Designing a helical minibinder against RanBP2

A tryptophan on a β-strand, in the company of a tyrosine and a second tryptophan, gives an aromatic character to one face of the RanBD1 domain of human E3 SUMO-protein ligase RanBP2. This domain is the target of a 64-residue minibinder. All structures and binding outcomes described here come from computational prediction, and none has been measured.

Target sequence: HFEPIVSLPEVEVKSGEEDEEILFKERAKLYRWDRDVSQWKERGVGDIKILWHTMKNYYRILMRRDQVFKVCANHVITKTMELKPLNVSNNALVWTASDYADGEAKVEQLAVRFKTKEVADCFKKTFEECQQNLMK

Starting binder: SLEEELAMLKRRLREVQAQYREAKAQPKSPARTKRLNDLKFQIDEIQDRMADVRREMREEAARQ

Structure prediction before any mutation:
């Protein structure tokens, strides 16, 4: 006889995003530039988000991998960052950031690829709007 | 159609893979490295789109 009924206190699982608003959320593939072998290496597939912390008034990029939800991108958006096109793909954008995905700051060159150019354009527009708001 | 798109993607994949092989046969150089990485990125993108199209075709067939 097996009774799987569990009467446990409900545990609030905190994502760390509770105080942030989602300004952009789309499915993407993230790459990281590996300088040792001079190659783009896949870093994760999942939803990439642009988040706004309304109380502290900062914006950040956050991405978690689909299956285990491990963070593969996590960094603030700064005034000086620049999203650049990747000449070989209209669906992709490249930038450099001090990323905290691994728990400490590492300067990374990142590329993100979306399903369509329209989604990539929306990401770029949202990203740049965040930067404009920081300049005010 | 999905079938037409898949056929086009297959042709494009063969073209890019041929370009990759041609570039890899050249003497090593920074330009060659950049070319190979650009082509790898394109191959990955094409293969992902092909996988999506094949999934959509299977879903369409299952509804019939």
């Amino acid at each position: 006889h097996f009774e799987p009924i569990v009467s446990l206190p409900e545990v609030e699982v905190k994502s760390g995003e509770e105080d942030e608003e989602i300004l952009f959320k789309e499915r993407a593939k993230l790459y990281r530039w590996d300088r040792d072998v001079s190659q783009w290496k896949e870093r994760g597939v999942g939803d990439i988000k642009i988040l706004w912390h309304t109380m502290k008034n900062y914006y950040r990029i956050l991405m978690r991998r689909d299956q285990v939800f491990k963070v593969c991108a996590n960094h603030v958006i700064t005034k000086t960052m620049e999203l650049k096109p990747l000449n070989v793909s209209n669906n992709a954008l490249v930038w450099t950031a001090s990323d905290y995905a691994d728990g400490e700051a590492k300067v990374e060159q990142l590329a993100v690829r979306f399903k369509t150019k329209e989604v990539a354009d929306c990401f770029k527009k949202t990203f740049e709007e965040c930067q404009q708001n920081l300049m005010k | 159609s999905l079938e037409e798109e898949l056929a086009m993607l297959k042709r494009r994949l063969r073209e890019v893979q041929a370009q990759y092989r041609e570039a890899k046969a050249q003497p090593k150089s920074p330009a060659r490295t950049k070319r190979l990485n650009d082509l790898k990125f394109q191959i990955d993108e094409i293969q992902d789109r092909m996988a999506d199209v094949r999934r959509e075709m299977r879903e369409e067939a299952a509804r019939q």

That tryptophan is target W40, and its companions are Y31 and W33. The site also includes the basic K29 and R113 and a loop bearing L86, V88 and S89. The starting binder presents its second helix, with F41 among the aromatic and loop residues and D44 and D48 salt-bridged to the basic pair. Each step edits the best design so far, called the parent sequence, and is compared with it. Edits always refer to the binder.

The first step, D38M/F41G/Q42K/D48Q, sharply decreases predicted affinity. In the parent sequence, binder F41 lies against target Y31, W40 and the loop, while binder D38 and Q42 touch target V88. Glycine removes the ring, and glutamine at 48 removes the charge behind that position's salt bridges. Either loss could matter, but the variant cannot be placed reliably on the target.

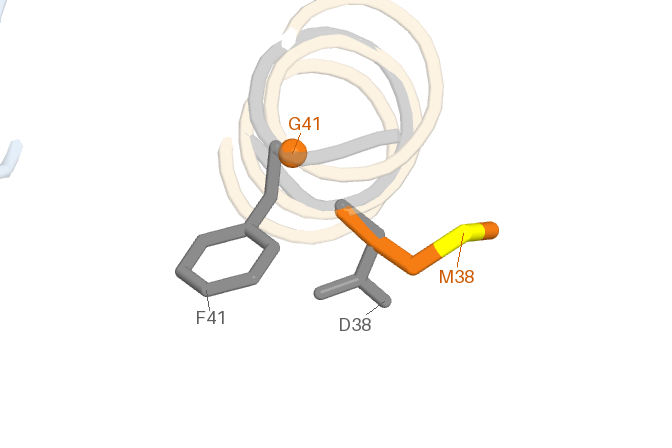
F41G and D38M, with the old binder laid onto the new pose; old side chains are gray, new ones orange and target residues blue, though none is near enough to appear here. Each close-up shows one of several predicted models, with close polar atoms joined by dashes; the text counts only contacts that most of the models share.

A31G/E45A/D52E ranks far lower. Binder E45 had hydrogen-bonded to target S89 and N91, which an alanine side chain cannot do, whereas positions 31 and 52 had little or no contact. Glycine may also loosen the second helix. No dependable pose emerges to separate these explanations.

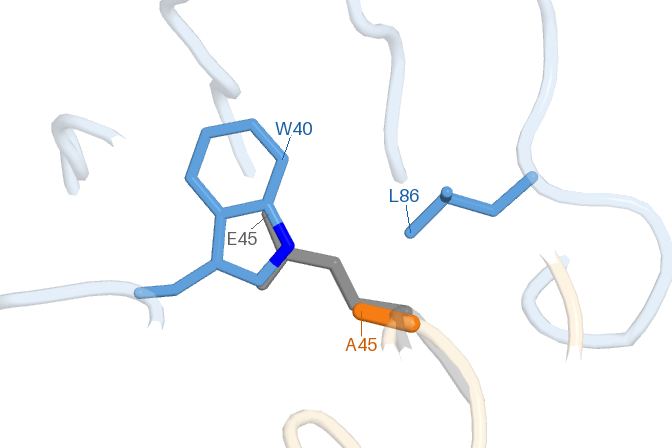
E45A with target W40 and L86, the old binder laid onto the new pose.

With M8R/Y20F/N37P/A51R, predicted affinity is essentially unchanged. Of these positions only 37 meets the target, where proline keeps the asparagine's contact with W33 and loses that with Q39. Binder E45 also gives up its hydrogen bond to target N91, suggesting that these polar contacts contribute little. The starting design remains the parent sequence.

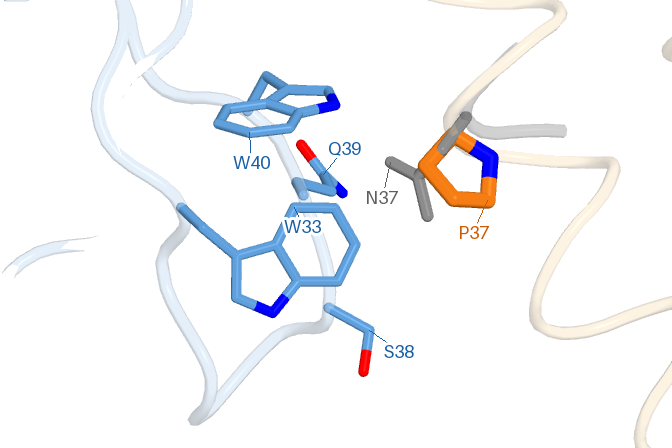
N37P with target W33, S38, Q39 and W40.

V16L/N37Q/D44I/D52E comes out far ahead in the prediction and becomes the parent sequence. Binder Q37, one methylene longer than asparagine, lies against target W33 and W40 and hydrogen-bonds to Q109, with a backbone hydrogen bond to W40 as well. At binder position 44, salt bridges to target K29 and R113 and a hydrogen bond to Y31 give way to isoleucine resting on Y31 and W40.

Aromatic surfaces plausibly suit this hydrocarbon side chain, which is much cheaper to strip of water than a carboxylate. Binder L16 and E52 make no lasting contact, so positions 37 and 44 are the likely contributors, although neither is isolated. The whole pose also shifts, drawing binder D38 and Q42 away from target V88.

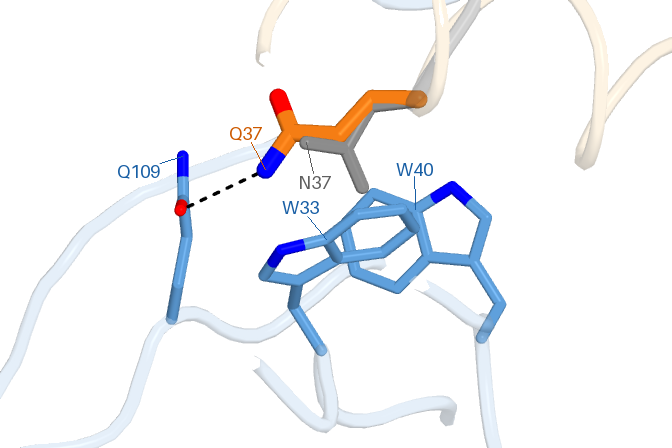
N37Q with target W33, W40 and Q109, the old binder laid onto the new pose.

Q42G/E45A/R49E is predicted to improve binding slightly and is carried forward. Binder position 45 loses its hydrogen bond to target N87, and the new residues only graze the target: glycine at V88, alanine at Y31 and R113, glutamate at R113. Reversing a positive charge near that arginine may help. The pose moves again, bringing binder L16, D38 and K40 against target V88, L86 and W33, respectively. E45A, part of a losing set earlier, is evidently tolerated in this setting.

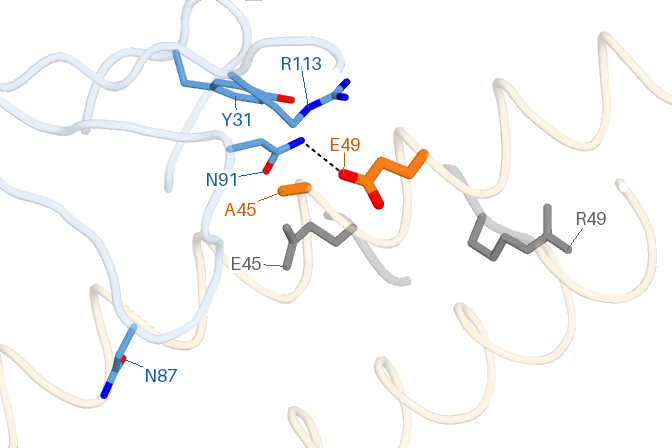
E45A and R49E with target Y31, N87, N91 and R113.

Q37W/K40Y/I44M/A45F is computed to be strongly unfavorable. It replaces binder Q37, K40 and I44, which together cover target W33, W40 and Y31, and removes the side chains that hydrogen-bond to target Q109 and the S38 backbone. The bulky new rings may crowd a face that already fits closely, though the modelled pose is too uncertain to show this.

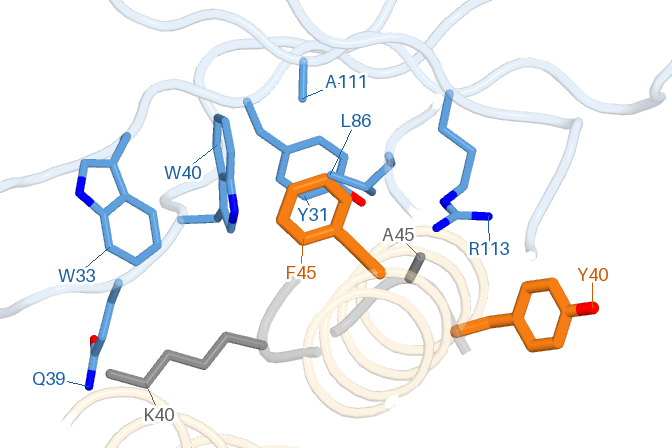
A45F and K40Y with target Y31, W33, Q39, W40, L86, A111 and R113.

S1G/R12K/E56D ranks level with the parent sequence and is not adopted. Binder R12, on the first helix, hydrogen-bonds to the backbone of target V88, and the shorter lysine loses this contact. Positions 1 and 56 do not engage the target in either design. The bond therefore appears dispensable.

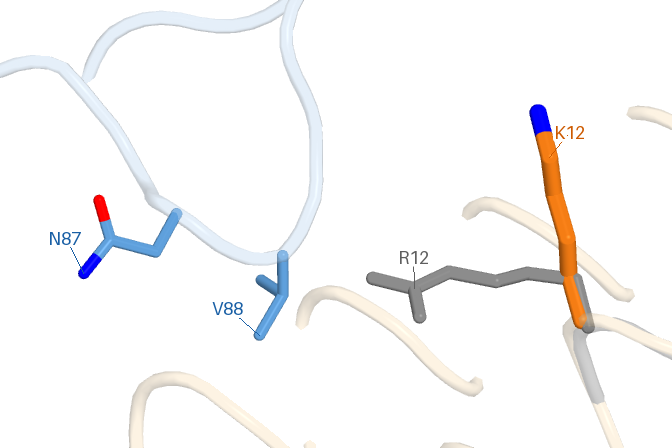
R12K with target N87 and V88.

Predicted affinity increases slightly with K34A/I46T/M50Q/A51D, which gives the new parent sequence. None of these second-helix residues holds a contact with the target before or after the edit, so the contacts do not explain the gain.

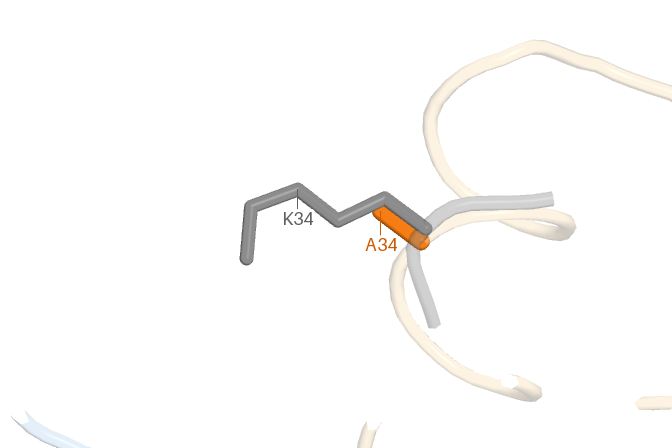
K34A, with no target residue near enough to be drawn.

L16V/P30S/Q37K/A45E comes out behind in the prediction. Binder K37 reproduces the glutamine's contacts with target W33, W40 and Q109, and binder E45 hydrogen-bonds to target S89 while leaning on R113. Meanwhile the smaller V16 no longer reaches target V88, and binder F41 loses touch with target S89. Looser packing along the loop is a possible cause, but no single edit can be blamed.

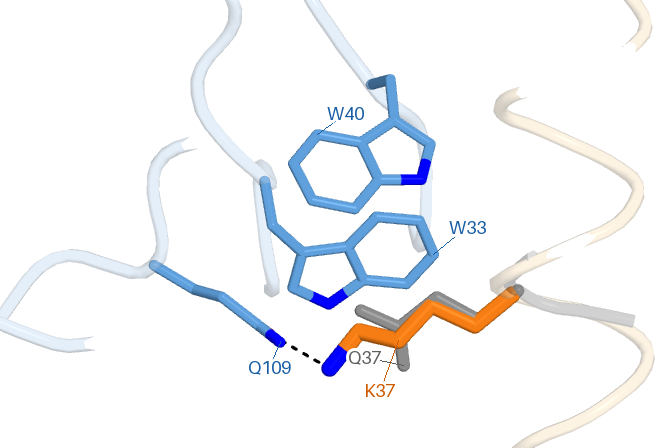
Q37K with target W33, W40 and Q109.

R12V/G42W/E49G is predicted to impair binding severely. Valine cannot keep the arginine's bond to the target V88 backbone, but R12K lost that bond without evident cost. Likelier causes are tryptophan at 42, where glycine sat close to target V88, and a helix-weakening glycine at 49, which also removes a negative charge near target R113. The variant has no trustworthy pose against which to check either idea.

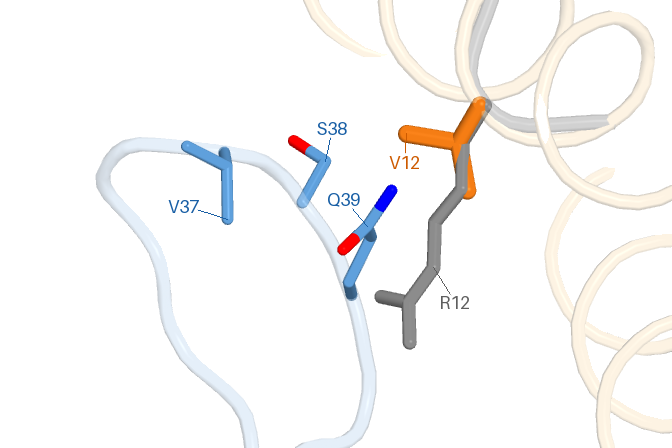
R12V with target V37, S38 and Q39, the old binder laid onto the new pose.

For T33I/D38Q/G42Q/I44E, predicted affinity decreases steeply. In the parent sequence, binder D38 rests against target L86 and V88, and binder I44 against target Y31 and W40; the variant's placement is unresolved. Glutamate returns a carboxylate to position 44, and the result fits a preference for nonpolar contact there. The larger side chains at 38 and 42 could also disturb the fit to the loop.

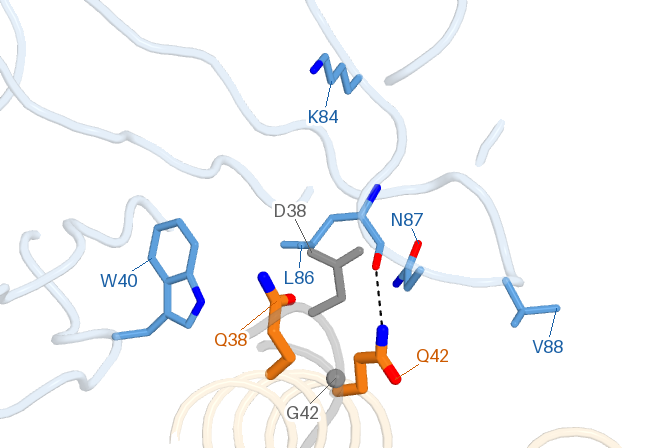
D38Q and G42Q with target W40, K84, L86, N87 and V88.

Q37K/A45E/Q47R/E49Q leaves the prediction about where it was, and the parent sequence stays. Binder K37 again matches the glutamine's contacts, probably because both offer a flexible hydrocarbon stem with a hydrogen-bonding tip. Binder E45 again bonds to target S89, while R47 and Q49 on the binder make little or no contact.

The contacts of binder L16 with target V88 and binder F41 with target S89 disappear here too. Their loss alone thus cannot account for the setback with L16V/P30S/Q37K/A45E. Either L16V or P30S may carry some other cost, or Q47R and E49Q may compensate here.

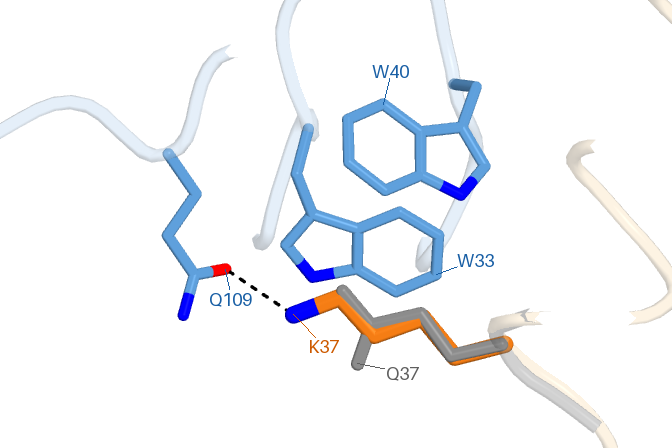
Q37K beside target W33, W40 and Q109.

F41N/D48Y/E52A ranks much lower. Binder F41 had occupied a largely nonpolar pocket formed by target Y31, W40, L86, S89, A92 and A111, for which the small, polar asparagine seems a poor match. The other edits remove the salt bridges from binder D48 to target K29 and from binder E52 to target R113. Packing and charge pairing are lost together, and the prediction finds no convincing arrangement.

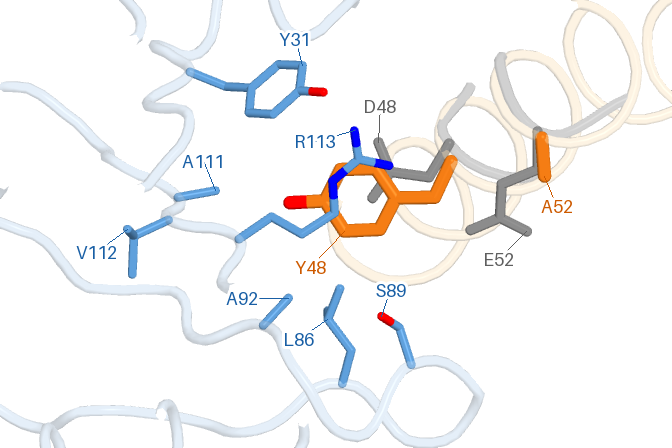
D48Y and E52A with target Y31, L86, S89, A92, A111, V112 and R113, the old binder laid onto the new pose.

R12Y/F41W/A45Y falls far behind in the prediction. Binder W41 keeps the phenylalanine's neighbors and hydrogen-bonds to target S89. Binder Y45 lies along target S89 and R113 and bonds to N91, while binder Y12 only brushes target V88. Elsewhere, binder L16 and D38 part from target V88 and L86, respectively. The larger rings may strain the fit, but the contacts alone do not explain so large a drop.

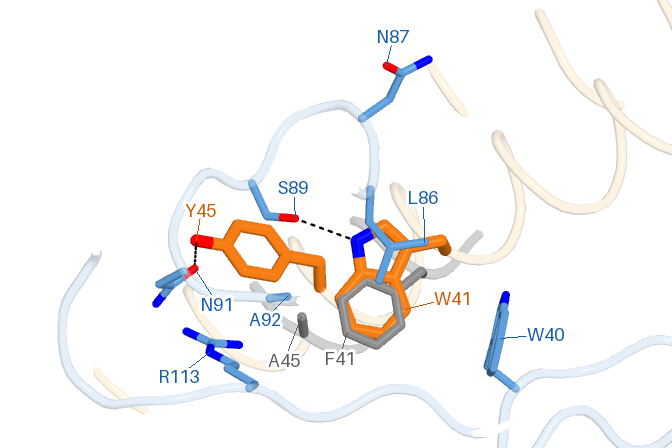
F41W and A45Y with target W40, L86, N87, S89, N91, A92 and R113.

Q37L/L39V/F41I/E56A is computed to be highly unfavorable. Leucine at 37 lacks the amide that bonded to target Q109, and isoleucine at 41 cannot present a flat ring to target Y31 and W40. Binder L39 and E56 were only marginal contacts, so 37 and 41 are the stronger suspects, although the new contacts cannot be assigned with confidence.

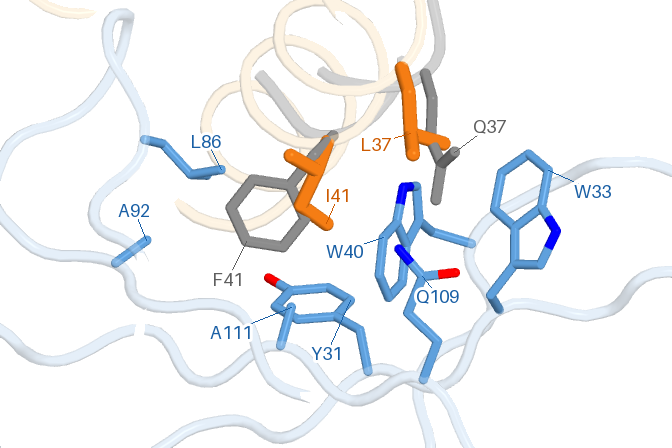
F41I and Q37L with target Y31, W33, W40, L86, A92, Q109 and A111.

Q37L/F41M/D48E greatly decreases predicted affinity. Binder L37 retains contact with both target tryptophans and the backbone hydrogen bond to W40, but loses the bond to Q109. Binder M41 touches target Y31, W40 and L86 but no longer S89, A92 or A111, suggesting an incompletely filled pocket. Binder E48 pairs with target K29 and R113, yet approaches the like-charged target E42, and binder E52 loses its own bridge to R113. Any of these changes could contribute.

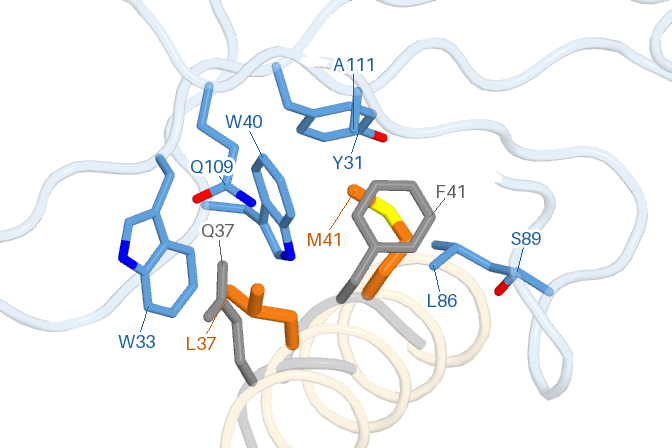
F41M and Q37L with target Y31, W33, W40, L86, S89, Q109 and A111.

The best design overall combines V16L/N37Q/D44I/D52E, Q42G/E45A/R49E and K34A/I46T/M50Q/A51D. It ranks far higher than the start, and its interface is predicted with confidence.

Final binder: SLEEELAMLKRRLRELQAQYREAKAQPKSPARTARLQDLKFGIIATQDEQDEVRREMREEAARQ

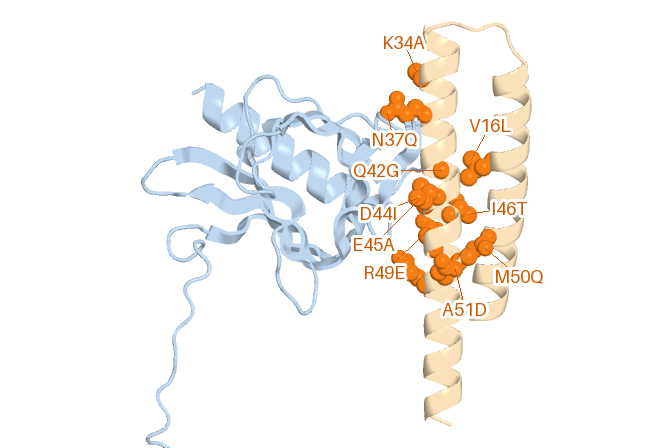
The final complex, with the target pale blue, the binder pale orange and side chains that differ from the start as orange spheres.

Against this target, the predictions favor a helix that carries the interface on positions 37, 41 and 44. They favor phenylalanine at 41, in the pocket lined by target Y31, W40, L86, A92 and A111, and a nonpolar side chain such as isoleucine at 44, against target Y31 and W40. Position 37 is best served by a long side chain with a polar tip, glutamine or possibly lysine, that lies along target W33 and W40 and reaches Q109. Around this core, the preferred model pairs binder D48 and E52 with target K29 and R113, sets binder D38 against the loop and K40 against target W33, and keeps positions 42 and 45 small.

The predictions disfavor every tested set that replaces binder F41, whether with glycine, asparagine, isoleucine, methionine or tryptophan. They also disfavor sets that put glutamate at 44, leucine or tryptophan at 37, or large rings at 42 or 45. Because these edits all came in groups, each preference is an inference from the pattern across steps.